Binder design against the arsenical resistance operon repressor

The target was the arsenical resistance operon repressor.

Target sequence: MREPLNATSAIEMAARFKALADPVRLQLLSSVASHAGGEACVCDISARVEVSQPTISHHLKVLRDAGLLTSQRRASWVYYAVVPAALNALSTLLSVQADTAPTAGAPA

Starting binder sequence: SSDDDEREIAVLIIVVASLIKLLSLRYNGGSKAELRAIVDRARRQVARYPPKVRRHADKIIDDMESLAERAS

In silico complex, binder last:
Amino acid sequence: MREPLNATSAIEMAARFKALADPVRLQLLSSVASHAGGEACVCDISARVEVSQPTISHHLKVLRDAGLLTSQRRASWVYYAVVPAALNALSTLLSVQADTAPTAGAPA
Amino acid sequence: SSDDDEREIAVLIIVVASLIKLLSLRYNGGSKAELRAIVDRARRQVARYPPKVRRHADKIIDDMESLAERAS
Repeated sequence: MREPLNATSAIEMAARFKALADPVRLQLLSSVASHAGGEACVCDISARVEVSQPTISHHLKVLRDAGLLTSQRRASWVYYAVVPAALNALSTLLSVQADTAPTAGAPA
Repeated sequence: SSDDDEREIAVLIIVVASLIKLLSLRYNGGSKAELRAIVDRARRQVARYPPKVRRHADKIIDDMESLAERAS
């Protein structure tokens, strides 16, 4: 039987879902991912969303603190990029494997 | 209103699941066709909701489409 999420992993995943439970933050995550090179600064993002740059900056920090984005300072701007491993972990969790649900606790 | 809140939550669930699946697949070498299928499904699922409820979702799906266009 596969083990359920341990306490540390559950805390991590819950923090990520809390960060994603906001339509603006979802839009910002998708916007960062869709930029050429897979990274974007607030100036790049503000041309595509209808919120102020300070608000964008706050939301990006929330996503970063949840482990969904990394950041790098370049001159006077901070650039953000998605964390593929975090996305993969969330995708695996959301799959639930309904088509392979375990019957004896040993799913393939 | 509470009806709009329930619809917004339903739409949020659709786009969270779709975006995570698309991004994970994109970064694991998913084909353009596979990514577009996720985009098309998400767009169909949200299309049944009023524009005021789905405005954020539409923008997210547009970004997903851009990601799919840049794939391989």

All structures were computed models of the binder with its target, and every outcome is a prediction rather than a measurement.

The first variant combined Ile60Val and Ser66Lys, both in the binder's third helix, and was predicted to boost binding greatly. Val60 kept isoleucine's packing against the target's Leu26 and Gln27 with a smaller side chain. Ser66 had made no steady contact, while Lys66 lay near the target's Arg48, a pairing of like charges that would not obviously help. The binder's Val15 also gained contact with Leu26, and its Asp63 with Ser34. Neither swap could be credited alone, and both entered the template, the best design so far.

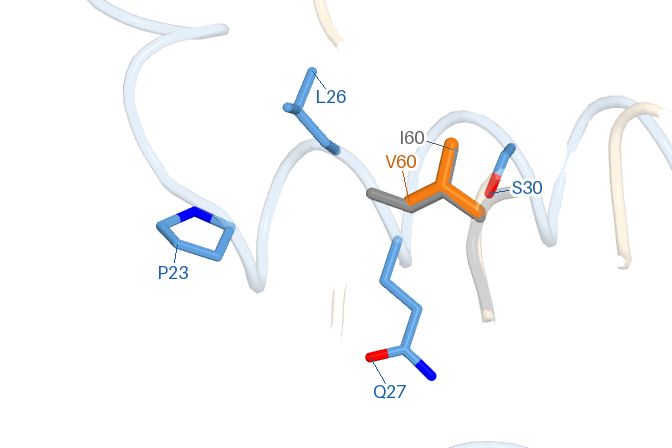
Ile60Val beside target Pro23, Leu26, Gln27 and Ser30, with the old side chain in gray, the new one in orange and the target's residues in blue. In every panel, a dashed line is a polar contact in that particular model; a bond that most other predictions lack is treated as absent in the text.

Asp63Ser with Lys66Trp was expected to give a much weaker binder. Asp63 had hydrogen-bonded to the target's Ser30 and the backbone of Ser31, and formed a salt bridge with Arg48. The short, neutral serine only grazed Ser30. Trp66 packed against the target's Ser34 and Arg48 and removed the like-charge pairing, but this probably could not make up for the lost polar network.

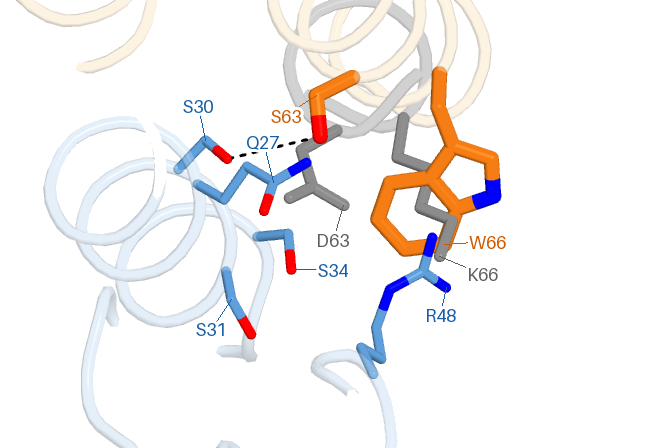
Asp63Ser and Lys66Trp with target Ser30, Ser31, Ser34 and Arg48.

In the binder's first helix, Ile20Thr and Asn28Leu together were predicted to diminish binding. Ile20 had nestled among the target's Leu20, Leu90, Ser91 and Leu94, whereas the smaller, more polar threonine reached only Leu90 and Ser91. Leu28, lacking an amide, could not keep asparagine's hydrogen bond to the target's Asn88. Either loss could have mattered.

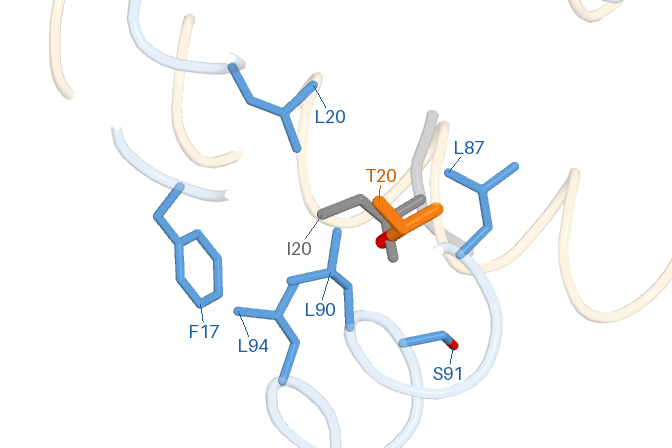
Ile20Thr with target Leu20, Leu90, Ser91 and Leu94.

His56Asn, in the third helix, left predicted binding about the same, and the template was retained. Asparagine lay against the target's Pro23 as histidine had, but lacked its hydrogen bond to Gln27, which suggests that this bond contributed little.

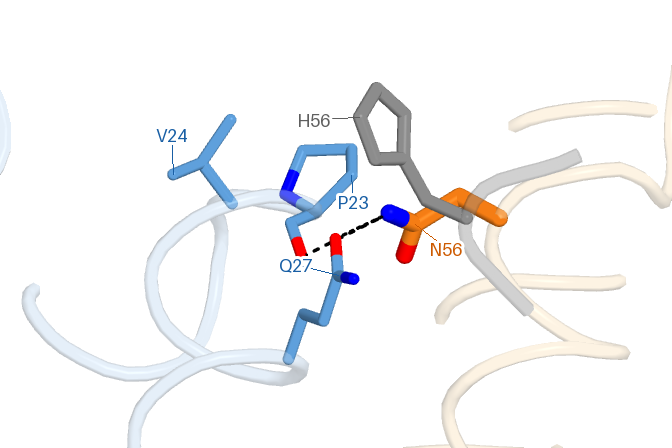
His56Asn with target Pro23, Val24 and Gln27.

The variant carrying Leu12Ala and Val16Ile in the first helix was expected to be a weaker binder. Leu12 had covered the target's Ala21 and Leu26, but alanine made no steady contact, and the binder's Val15 also lost touch with Leu26. Ile16 kept valine's contacts with the target's Leu20 and Leu26 and added Phe17. The extra reach at position 16 may have been outweighed by the packing lost at position 12.

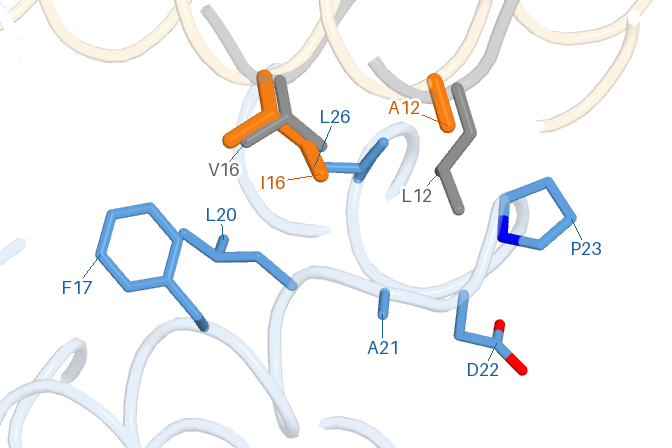
Leu12Ala and Val16Ile with target Phe17, Leu20, Ala21 and Leu26.

Pairing Ile20Val with Asp63Glu was predicted to diminish binding sharply. The complex could not be modeled with confidence, so no new contacts could be assigned. Both swaps were chemically mild, but valine might underfill the target's leucine-lined patch, and the longer glutamate might misalign the bonds to its Ser30, Ser31 and Arg48.

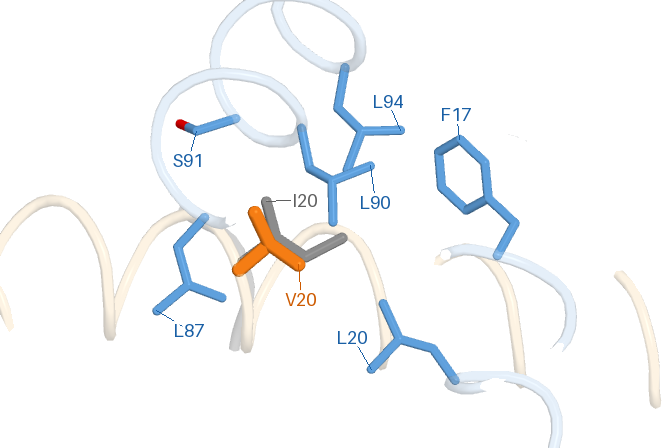
Ile20Val with target Leu20, Leu90, Ser91 and Leu94.

Leu19Phe and Lys59Pro made a variant expected to bind far more weakly. In the first helix, Phe19 kept leucine's contacts with the target's Leu29 and Ser30 and added Ala33, although the binder's Val15 lost Leu26. Pro59 still touched the target's Gln27, as lysine had. Proline lacks the backbone hydrogen that a helix needs, so strain in the third helix was a plausible cause, though the larger ring at position 19 could also have contributed.

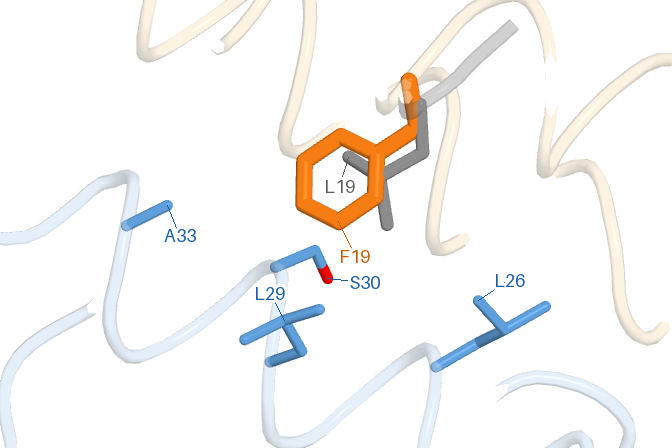
Leu19Phe with target Leu26, Leu29, Ser30 and Ala33.

A large drop in predicted binding followed Asn28Asp with Arg70Glu. Asp28 lost asparagine's hydrogen bond to the target's Asn88. Near the end of the third helix, Arg70 had hydrogen-bonded to the backbone of the target's Ser34, which Glu70 merely brushed. The salt bridge from the binder's Asp63 to Arg48 disappeared too. Both swaps replaced a hydrogen-bond donor with a carboxylate, which may explain the lost hydrogen bonds.

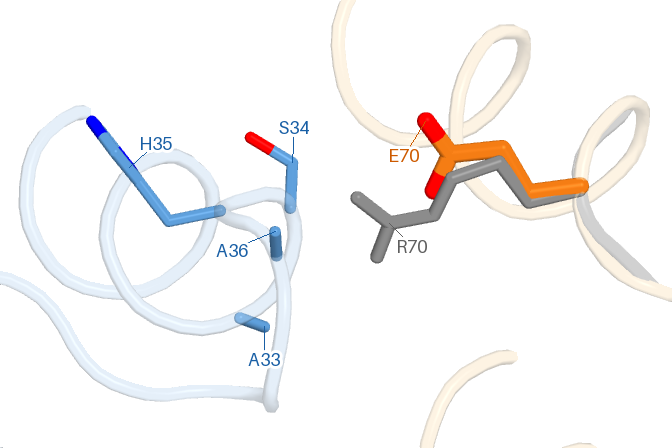
Arg70Glu with target Ala33, Ser34, His35 and Ala36.

Ala17Val, alone in the first helix, was predicted to boost binding. Alanine had scarcely reached the target's Leu94, while valine packed against it, and the binder's Leu12 picked up a contact with Pro23. The added methyl groups probably extended the nonpolar contact beside the binder's Ile20. This variant became the template.

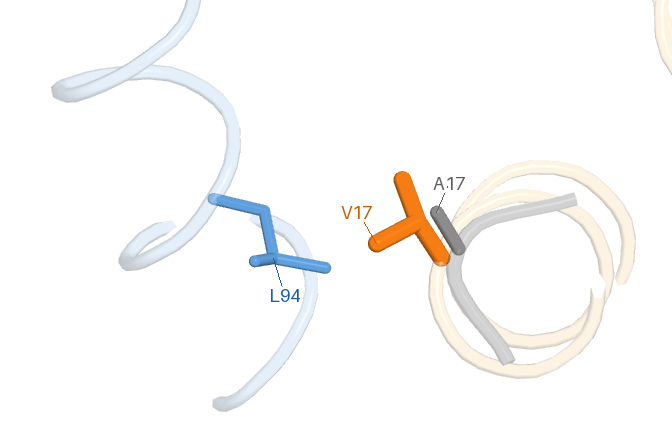
Ala17Val with target Leu94.

With Leu67Lys in the third helix, the design was expected to be a much weaker binder. Leucine had rested on the target's Ala33 and Ser34. Lysine kept Ala33 and hydrogen-bonded to its backbone, but lost Ser34. Since this was the only swap, the site appeared to suit leucine's compact nonpolar shape better than a flexible, charged chain, even one that added a hydrogen bond.

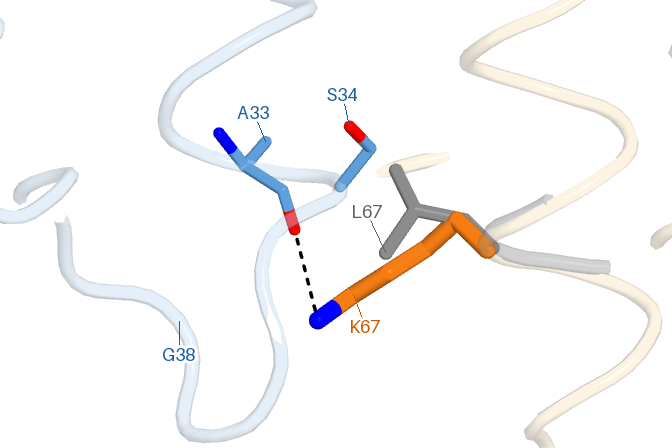
Leu67Lys with target Ala33, Ser34 and Gly38.

Tyr27Lys plus Lys66Leu was predicted to diminish binding substantially. The ring of Tyr27, in the first helix, had spanned the target's Val82 and Pro84, while lysine met only Pro84. Leu66 removed the positive charge near the target's Arg48 but hardly touched that residue or Ser34. Losing the broad aromatic surface was a likely cost, although the two effects could not be separated.

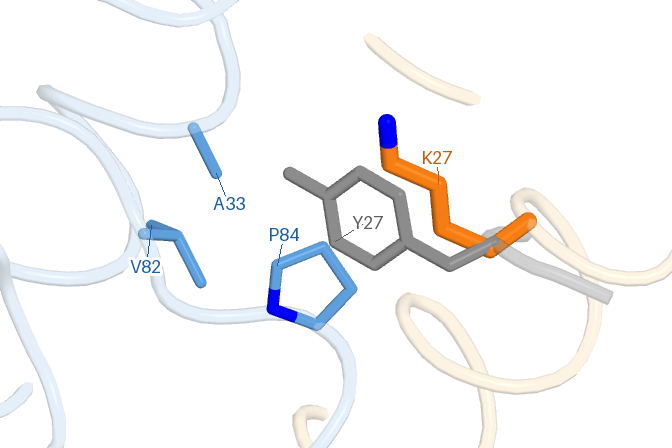
Tyr27Lys with target Ala33, Val82 and Pro84.

Combining Lys59Val and Leu67Phe in the third helix gave a far weaker predicted binder. Both positions kept their target partners, Gln27 for Val59 and Ala33 and Ser34 for Phe67, while the binder's Asp63 stopped packing against Ser34. These contacts did not explain so large a drop. Valine's modest helix preference or a poor fit of the bulkier ring might have played a part.

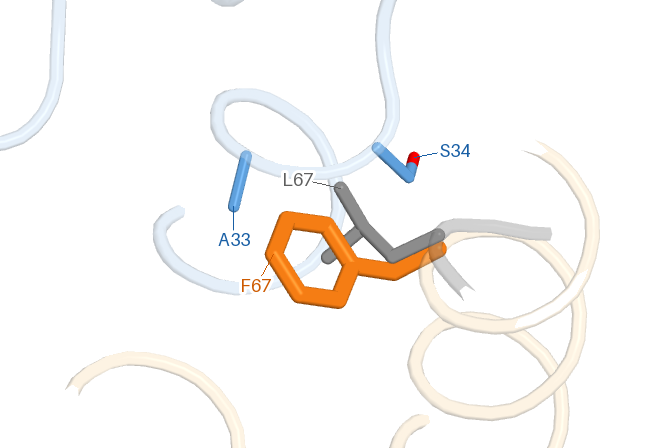
Leu67Phe with target Ala33 and Ser34.

Asp5Arg and His56Phe were together predicted to boost binding. Position 5, early in the first helix, made no steady target contact with either side chain. Phe56 packed on the target's Pro23, as histidine had, and a nonpolar aromatic face may suit the proline ring better. However, the binder's Leu12 lost Pro23 and Leu26, and its Val17 lost Leu94, so the contacts offered no clear account of the gain. Both swaps were carried into the template.

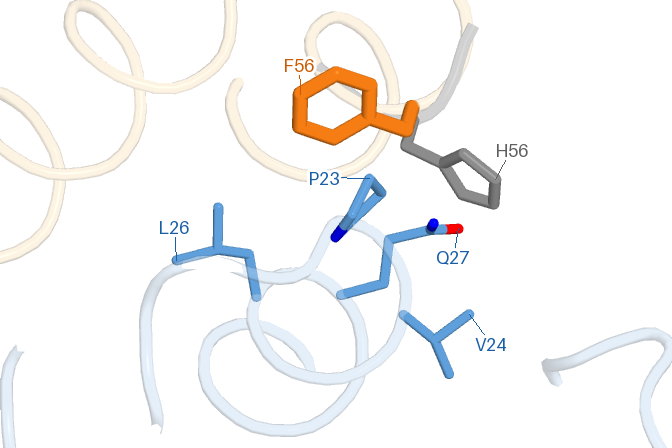
His56Phe with target Pro23, Val24, Leu26 and Gln27.

The variant with Ile20Met and Phe56Met was expected to be a much weaker binder. Met20 kept the target's Leu90, Ser91 and Leu94 but traded Leu20 for Leu87, and Met56 spread from Pro23 onto Leu26 and Gln27. Meanwhile the binder's Val15 and Leu23 lost their contacts with the target's Leu26 and Leu29, respectively. The flexible methionines reached new partners, but perhaps fitted less snugly than the more rigid side chains they replaced.

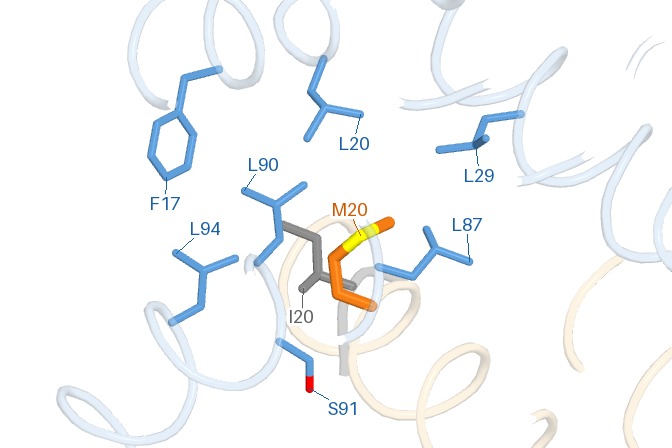
Ile20Met with target Leu20, Leu87, Leu90, Ser91 and Leu94.

Changing the neighbors Leu19Tyr and Ile20Leu was predicted to diminish binding severely, and no reliable bound arrangement emerged. Leu19 had lain against the target's Leu29 and Ser30, and Ile20 in the adjoining leucine-rich patch. A bulky tyrosine or leucine's different branching could have upset this fit, but the model could not show how.

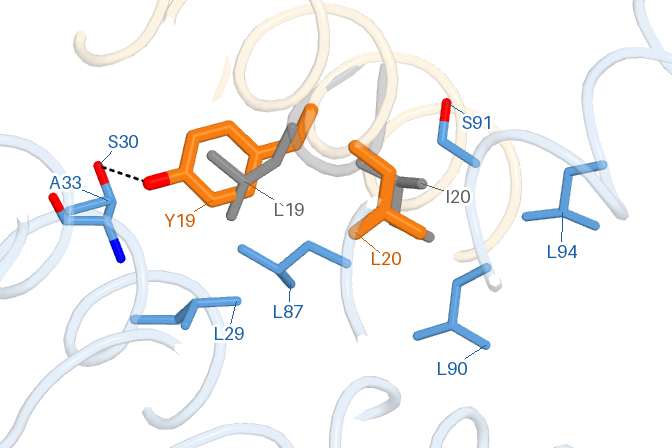
Leu19Tyr and Ile20Leu with target Leu29, Ser30, Leu90 and Leu94.

Leu12Val was predicted to leave binding essentially unchanged and was not adopted. In this template, Leu12 touched the target's Ala21 and Asp22, while valine touched Ala21 and Pro23. Unlike the earlier alanine, valine was apparently large enough to maintain useful contact with this part of the target.

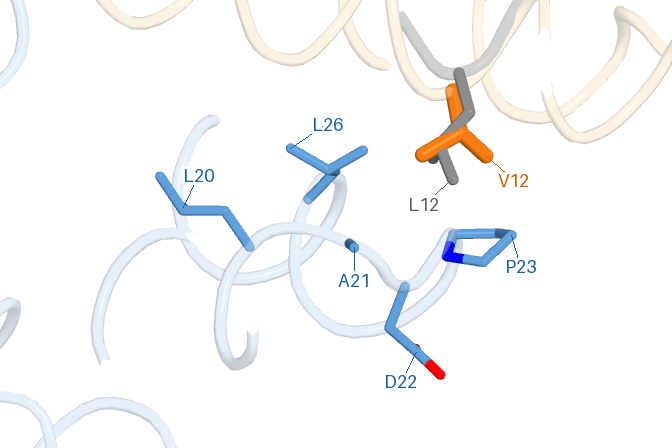
Leu12Val with target Ala21, Asp22 and Pro23.

The best design overall carried Asp5Arg, Ala17Val, His56Phe, Ile60Val and Ser66Lys. It was expected to be a much stronger binder than the starting design, and its interface was modeled with confidence.

Final binder sequence: SSDDREREIAVLIIVVVSLIKLLSLRYNGGSKAELRAIVDRARRQVARYPPKVRRFADKVIDDMEKLAERAS

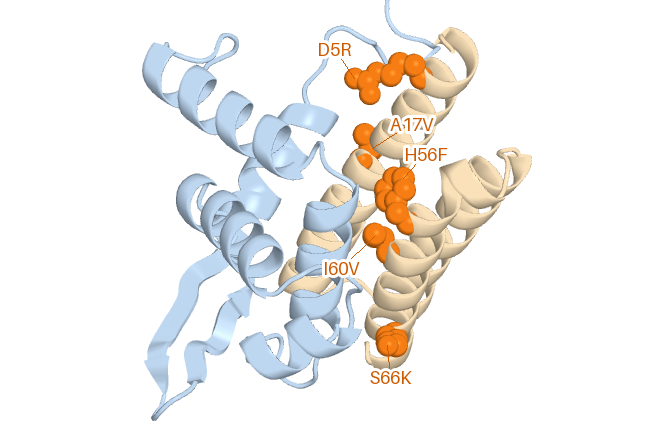
The whole final complex, with the target in pale blue, the binder in pale orange and the side chains that differ from the start as orange spheres.

The predictions favored a binder whose first helix laid closely fitting nonpolar side chains along the target. Leucine or valine served at position 12 near the target's Ala21, while the binder's Val15, Val16, Leu19 and Leu23 covered the surface around the target's Leu26 and Leu29. Valine at 17 was preferred to alanine, though its contact with Leu94 did not persist. Isoleucine at 20 sat among the target's Leu20, Leu90 and Leu94, and every variant replacing it fared worse, always alongside another swap. Further along, the favored designs kept an aromatic ring at 27 over the target's Val82 and Pro84, and hydrogen bonds from the binder's Ser24 and Asn28 to Asn88.

On the third helix, the predictions favored phenylalanine at 56 over the target's Pro23, valine at 60 by Leu26, and lysine at 59 and 66, though none was tested as a lone swap against those alternatives it outperformed. They also favored aspartate at 63 to link the target's Ser30, Ser31 and Arg48, leucine at 67 on Ala33 and Ser34, and arginine at 70 to reach the Ser34 backbone. The clearest thing to avoid was lysine at 67. Paired swaps also argued against proline at 59, aromatic rings at 19 or 67, alanine at 12, acidic residues at 28 and 70, and replacing Asp63. Extra contacts alone did not reliably improve predicted binding.